The target is a periplasmic protein from Helicobacter, or possibly one domain of it, and the binder is a 94-residue minibinder.

Target sequence: MNKFLLFLSCVGMLLSNDWNFDQEFLLKKDEVVSGRVMTSGGEKALSLRWTLFKKDGLVLLLKYDHFPHQFILYKDLSRDRYILNLDQSGDKNHLVLQFRGFEDRRAKIWLGVQGNVDFVLN

Starting binder sequence: LREKGIKLIQAAASGDEEKIQAAKADLVALRGEQHAEFLDEFIESWLAYRANLKEAAEAKYGAGDKEATQRFIEQQFANNLPQLLDFLLDRLQS

The predicted pose of the binder on its target:
Amino acid sequence: MNKFLLFLSCVGMLLSNDWNFDQEFLLKKDEVVSGRVMTSGGEKALSLRWTLFKKDGLVLLLKYDHFPHQFILYKDLSRDRYILNLDQSGDKNHLVLQFRGFEDRRAKIWLGVQGNVDFVLN
Amino acid sequence: LREKGIKLIQAAASGDEEKIQAAKADLVALRGEQHAEFLDEFIESWLAYRANLKEAAEAKYGAGDKEATQRFIEQQFANNLPQLLDFLLDRLQS
């Protein structure tokens, strides 16, 4: 068996596997998407908005379980995603944000949740 | 340019309006008035982040411990400084 082909298959499964939640949002500046992550440790609040877009960089504010994150996503494929670990007990519970485009003052942001957790929009 | 960009980011972390405006003025003087609006938007964005950090720190350390709160904020800004600075400078040099 070719180890390179096995490696590519494993990576593909992690990046394109089943999502417990996935939705694309078209958001104006400061428009909030909020919801709840249902973990074995309880329900945890999540909120997301973007605050600035310049020169293909989108500045995002994410709050999860009361902890604030700020990061910058770009349209190019190497820098268009942010991956958040949803608990400390496992490396399989992830939230992924992907910046997909910007038009008419709105950012197109995809949100996916994967693992032994659920996500529900407010 | 880089040094003045760092000073603006550090000023934003401090929350001191006088320091923020002084650092902004230094960048405007160096790069030109056409960047003033972008710099205002940049400052607004990072002060929003600072506000979220302050809220989180006060929940963790108590609202009365201002030194711990500010130390937490400055640590988070320092941890993100390379990305912040690259974003800022890329726009100022365009």

The site lies mostly on the target's strands, where the hydrophobic L52, V59, L61, F67, P68 and I72 mix with the polar T51 and Q70. The target also brings plenty of positive charge, with R49, K54 and K63 in strands and K29 and K55 in loops. The binder meets this surface mainly through helices 3 and 4.

All structures and binding outcomes here are computed predictions, and none is measured in an experiment. Each trial makes its substitutions in the best design so far, called the parent, and is compared with it.

## Trial 1: L53F

Swapping in L53F is predicted to leave a far weaker binder, so the starting design remains the parent. L53, on helix 3, rests against the target's P68, and phenylalanine does the same. The contacts alone don't explain so large a drop. One possibility is that the space beside the proline fits leucine but is too tight for a rigid aromatic ring.

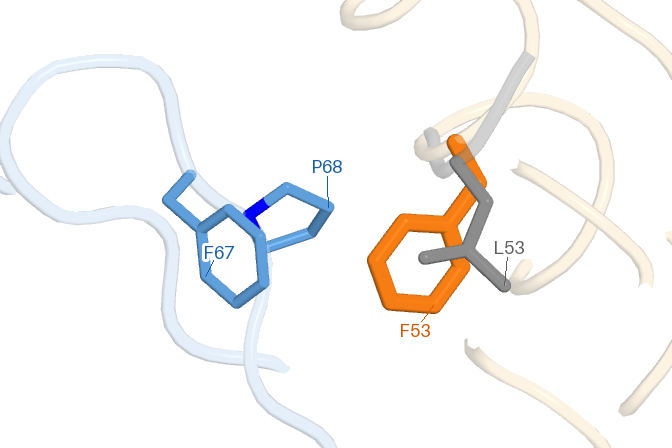
L53F beside the target's F67 and P68, with the old side chain in gray, the new one in orange and target residues in blue. The close-ups each come from a single predicted structure, whose polar contacts are dashed; the text counts only contacts that most of the models share.

## Trial 2: E55D and R91E

With E55D and R91E, the binder is expected to bind more readily, and this design becomes the parent. On helix 4, R91 only grazes the target's K54, whereas E91 settles against its K55. On helix 3, shortening E55 to aspartate gives up a salt bridge to the target's K63. The target's K54 also gains contact with the binder's F87 and loses its salt bridge to E41.

Replacing a positive charge with a negative one beside lysines plausibly helps, but neither substitution is tested alone.

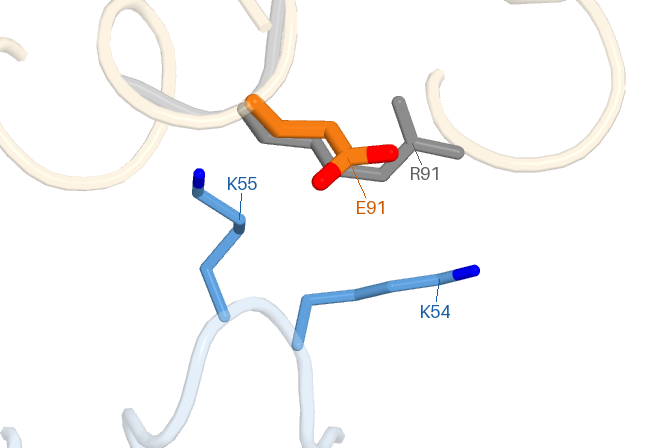
R91E beside the target's K54 and K55.

## Trial 3: Y49L

As a result of Y49L, predicted affinity decreases, and the parent keeps its tyrosine. From helix 3, Y49 lies across the target's L61, H69 and Q70. Leucine keeps Q70 and picks up P68 but lets go of the others. The binder's A56 loses the target's P68, and F42 replaces S45 against the target's L52. The long, flat ring probably spans these strands better than a short, branched side chain.

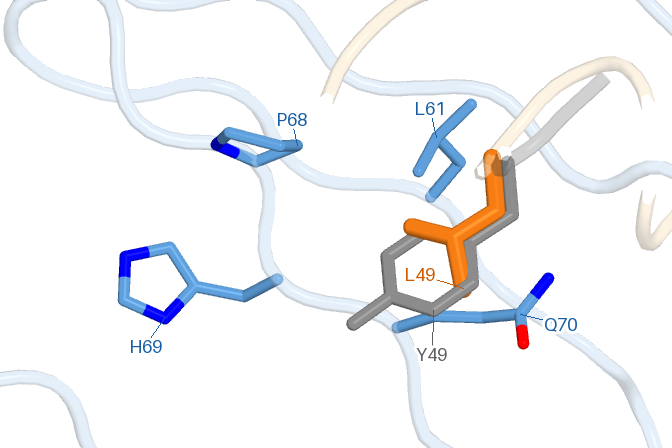
Y49L with the target's L61, P68, H69 and Q70.

## Trial 4: A56Y

A56Y seems to help predicted binding and is carried forward. Alanine at this helix 3 position reaches only the target's P68, while tyrosine extends to H66 and F67 as well. The likely benefit is that its ring covers aromatic surface that a methyl group leaves exposed.

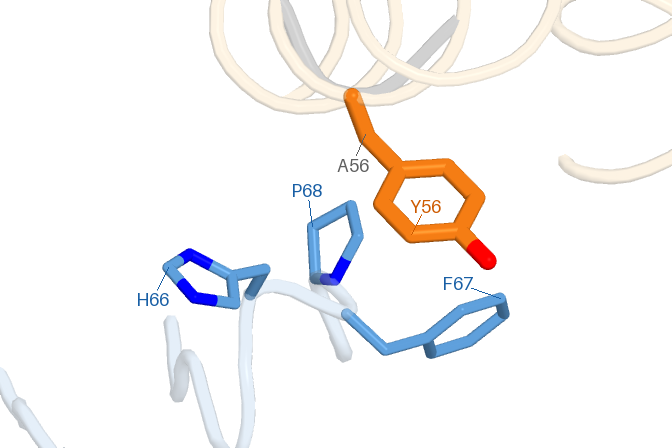
A56Y against the target's H66, F67 and P68.

## Trial 5: S45A

Swapping in S45A is predicted to leave an about equally good binder, so the parent stays. Without its hydroxyl, this helix 3 residue loses a hydrogen bond to the target's T51 but still touches L52. The binder's Y49 also slips away from the target's P68 and H69. The hydrogen bond may be worth little overall, since both partners can bond to water instead.

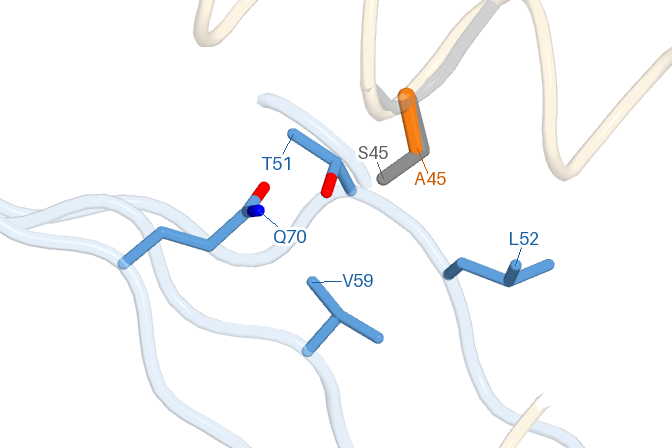
S45A among the target's T51, L52, V59 and Q70.

## Trial 6: Q83E and D90T

With Q83E and D90T on helix 4, the binder is expected to bind much as before, and neither is kept. Like glutamine, E83 leans on the target's I72 and hydrogen-bonds to its backbone, which suggests that shape matters more here than charge. Binder position 90 only skims the target's K55, whether as aspartate or threonine.

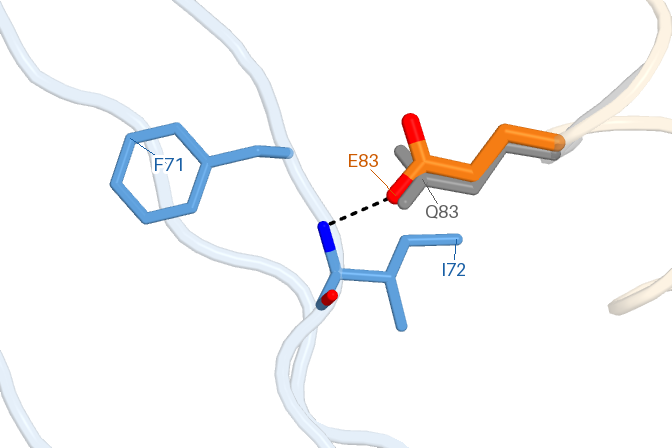
Q83E beside the target's F71 and I72.

## Trial 7: Y56M

Y56M lowers the computed affinity, so tyrosine stays. Methionine still meets the target's F67 and P68 but misses H66. Elsewhere, the binder's N52 gains the target's K63, while S45 loses the target's L52. Hydrophobic bulk alone seems insufficient at position 56, perhaps because a flexible chain covers this patch less well than a ring.

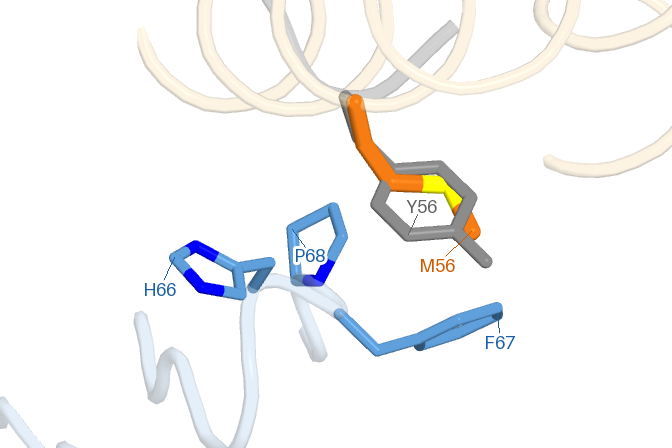
Y56M with the target's H66, F67 and P68.

## Trial 8: W46Q

W46Q appears to help modelled binding and joins the parent. The tryptophan on helix 3 sits against the target's V59, Q70 and I72, and glutamine trades that packing for a hydrogen bond to Q70. The binder's N80 now bonds to the same Q70, and S45 nestles against the target's T51. Meanwhile, the binder's E41 loses the target's L52, and Y49 loses the target's P68 and H69.

A reasonable reading is that the amide of Q70 is better served by polar partners than by a bulky ring. Covering more residues does not necessarily make a better fit.

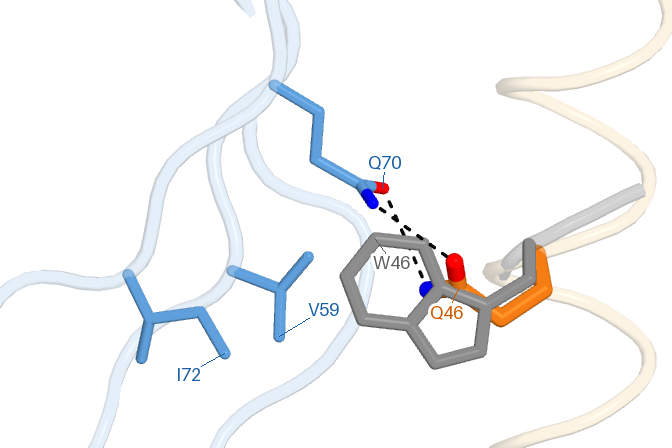
W46Q facing the target's V59, Q70 and I72.

## Trial 9: E91W and S94Q

Swapping in E91W and S94Q leaves predicted binding about the same, and the parent is unchanged. E91 contacts the target's K54 and K55, while tryptophan keeps only K55. At the binder's tail, S94 also touches K55, but glutamine finds no lasting partner. Unless the substitutions offset each other, a negative charge at position 91 is not essential. Any benefit from R91E may have come partly from removing arginine.

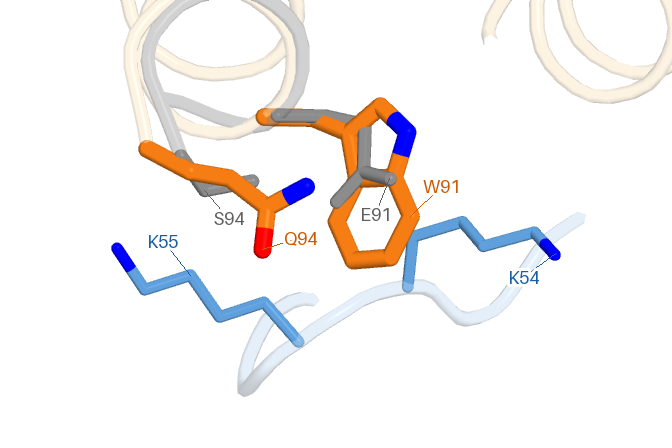
E91W and S94Q near the target's K54 and K55.

## Trial 10: F72Y

Carrying F72Y, the binder is predicted to bind about as before, so the substitution is dropped. The binder's F72, on helix 4, rests on the target's F67. Tyrosine only brushes F67 and P68, and the binder's N52 loses its own contact with that proline. The interface seems to tolerate both the added hydroxyl and the looser fit.

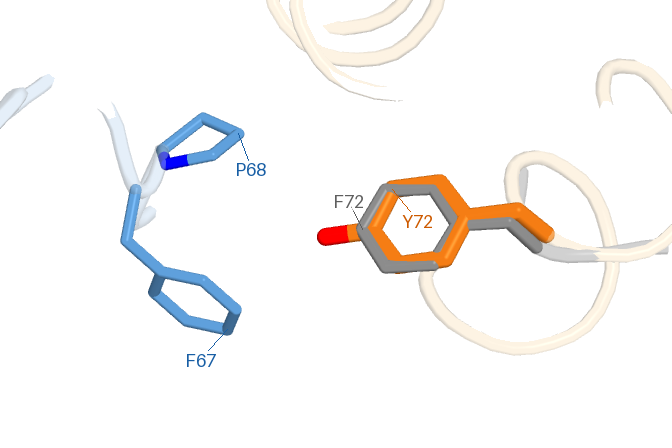
F72Y beside the target's F67 and P68.

## Trial 11: E41Q and F87A

After E41Q and F87A, predicted affinity holds, and the parent stays. Position 41 on helix 3 is marginal either way, with glutamate grazing the target's L52 and glutamine grazing L52 and K54. The surprise is on helix 4, where F87 spreads over the target's L52, K54, G57, V59 and I72, while alanine scarcely reaches I72 and Y74. The contacts don't explain why losing so much packing has no clear cost.

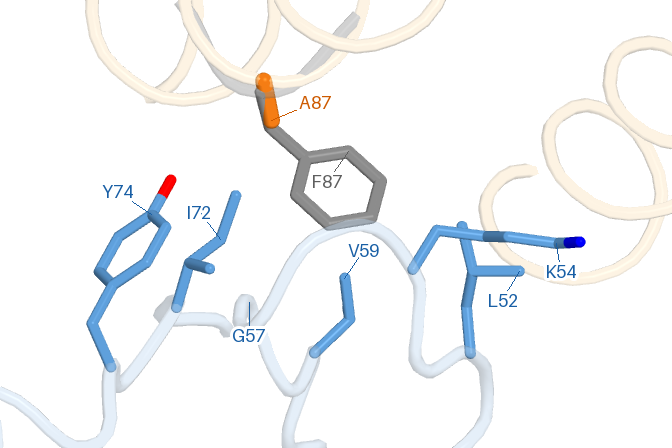
F87A with the target's L52, K54, G57, V59, I72 and Y74.

## Trial 12: F38Y and S45N

Together, F38Y and S45N seem to hurt predicted binding, and both are discarded. Either ring at position 38 on helix 3 lies against the target's K54. N45 still touches the target's T51 but loses serine's hydrogen bond and its contact with L52. The binder's E44 also loses a salt bridge to the target's K29, although E41 and D90 gain the target's L52 and K55, respectively.

Since alanine is tolerated at 45, crowding by asparagine is a likelier cause than the missing hydrogen bond. F38Y could also contribute.

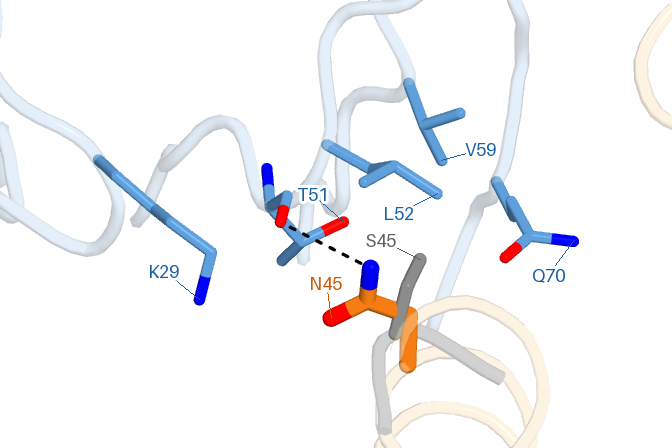
S45N with the target's K29, T51, L52, V59 and Q70.

## Trial 13: N52E

Swapping in N52E is expected to give an equally good binder, and the parent keeps asparagine. N52, on helix 3, touches the target's K63 and P68. Glutamate retains P68 and forms salt bridges with the target's R49 and K63. The pairing looks attractive, but the cost of pulling charged groups away from water may cancel the gain.

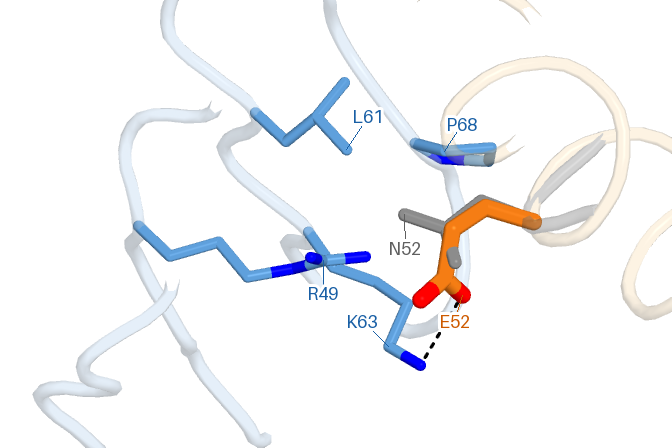
N52E among the target's R49, L61, K63 and P68.

## Trial 14: F38Q

With F38Q, the modelled binder binds much as before, so the parent stands. Phenylalanine lies along the target's K54, whereas glutamine makes only a glancing contact. A ring can shelter the hydrocarbon stem of a lysine, but that seems to add little here.

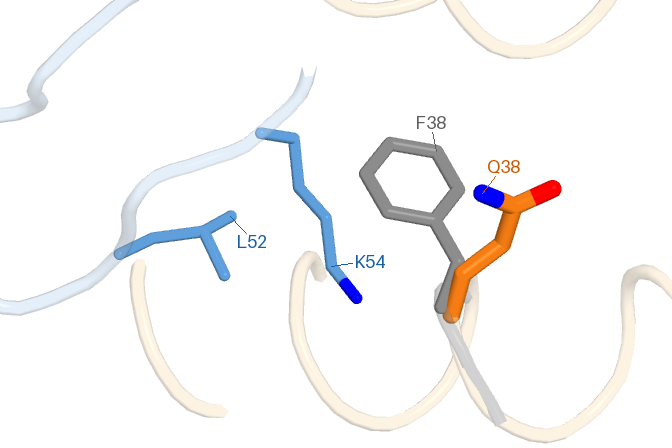
F38Q near the target's L52 and K54.

## Trial 15: S94W

Computed affinity holds after S94W, which is not kept. Serine sits against the target's K55, and the much larger tryptophan hardly meets it. As the binder's last residue, position 94 is probably mobile enough to turn extra bulk toward solvent.

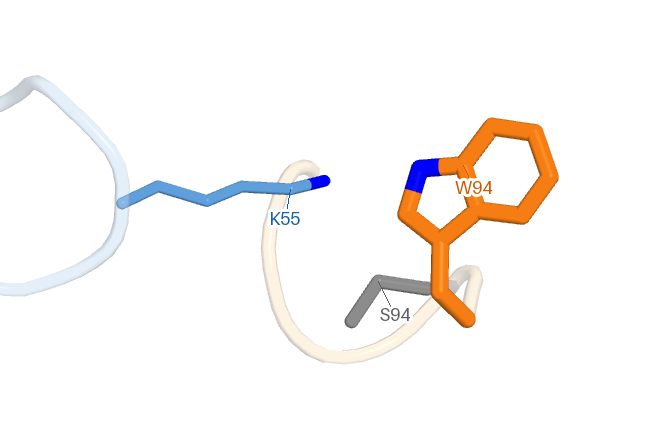
S94W beside the target's K55.

## Trial 16: A48V and Y56H

A48V with Y56H looks neutral for predicted binding, and the parent stays. On helix 3, A48 lightly brushes the target's R49, T51 and L61, while valine makes firmer contact with T51. H56 keeps the target's F67 and P68 and hydrogen-bonds to the backbone of H66. The binder's N52 gains contact with the target's L61 and a hydrogen bond to K63, and the binder's N80 bonds to the target's Q70 backbone.

Histidine fits the idea that position 56 favors a ring reaching H66, though valine could be masking a loss.

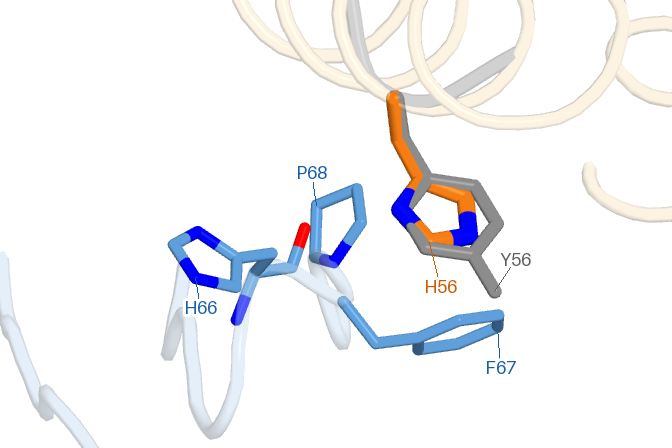
Y56H against the target's H66, F67 and P68.

## Trial 17: N52E and Q83F

Swapping in N52E and Q83F is predicted to leave a comparable binder, and neither is carried forward. E52 again forms salt bridges with the target's R49 and K63. F83 keeps glutamine's contacts with the target's F71 and I72 and adds Q70, but gives up the hydrogen bond to the I72 backbone. The binder's N80 also loses its bond to Q70. Added packing may roughly balance the lost polar contacts.

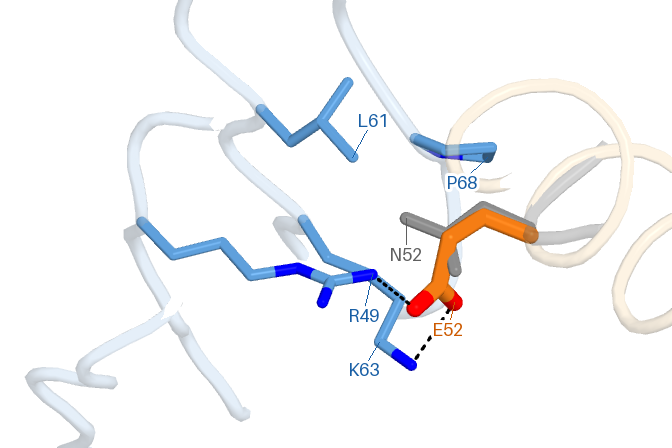
N52E with the target's R49, L61, K63 and P68.

## Trial 18: S45A and A59E

Given S45A and A59E, the binder is expected to bind about as readily as the parent, which is retained. A45 loses the hydrogen bond to the target's T51 and only skims T51, L52 and Q70. Farther along helix 3, A59 has no stable partner, and glutamate just reaches the target's H66. The binder's E41 gains the target's L52, and N80 bonds to the target's Q70 backbone. Once again, the serine hydroxyl looks dispensable.

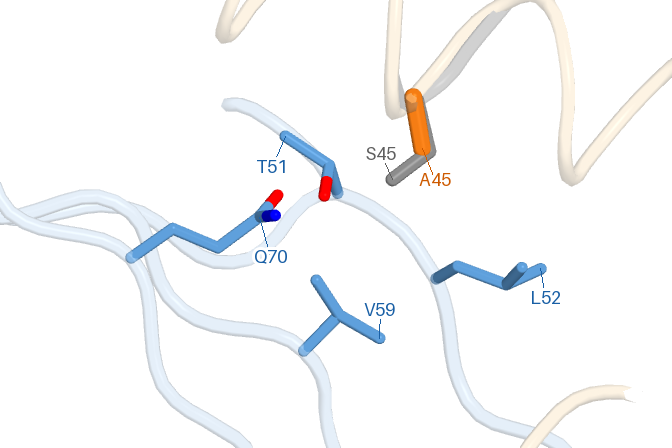
S45A near the target's T51, L52, V59 and Q70.

## The best design and what the target wants

The best design of the series is the one from trial 8, carrying W46Q, E55D, A56Y and R91E. It is predicted to bind far better than the start, and its interface is modelled with confidence.

Final binder sequence: LREKGIKLIQAAASGDEEKIQAAKADLVALRGEQHAEFLDEFIESQLAYRANLKDYAEAKYGAGDKEATQRFIEQQFANNLPQLLDFLLDELQS

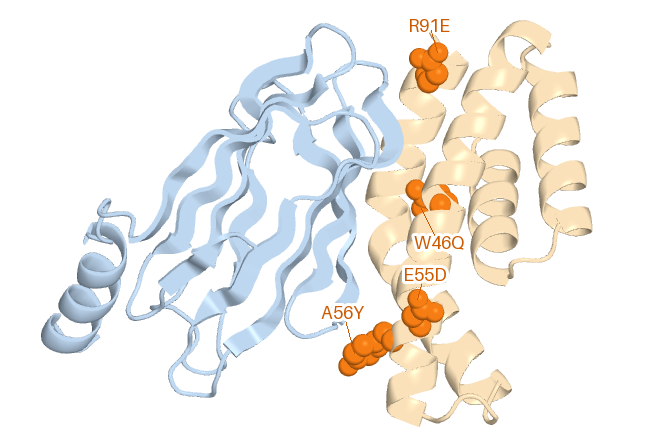
The whole final complex, with the target in pale blue, the binder in pale orange and side chains that differ from the start as orange spheres.

The predictions favor an interface carried by helix 3. They prefer tyrosine at binder position 49 across the target's L61 and Q70, leucine at 53 against its P68, and a ring such as tyrosine at 56 covering its H66, F67 and P68. At 46 they prefer glutamine, which joins the binder's N80 in hydrogen-bonding to the target's Q70. A small residue, serine or alanine, suits position 45.

Helix 4 appears more forgiving. Its F72, Q83 and F87 all contact the target, yet variants replacing them hold their predicted affinity. Near the target's K54 and K55, glutamate at binder position 91 is favored over arginine, at least in combination with E55D. Extra salt bridges from position 52 and extra bulk at the tail bring no predicted gain.

The choices to avoid in the binder, by these predictions, are phenylalanine at 53 above all, then leucine at 49, alanine or methionine at 56, tryptophan at 46, and asparagine at 45 paired with tyrosine at 38.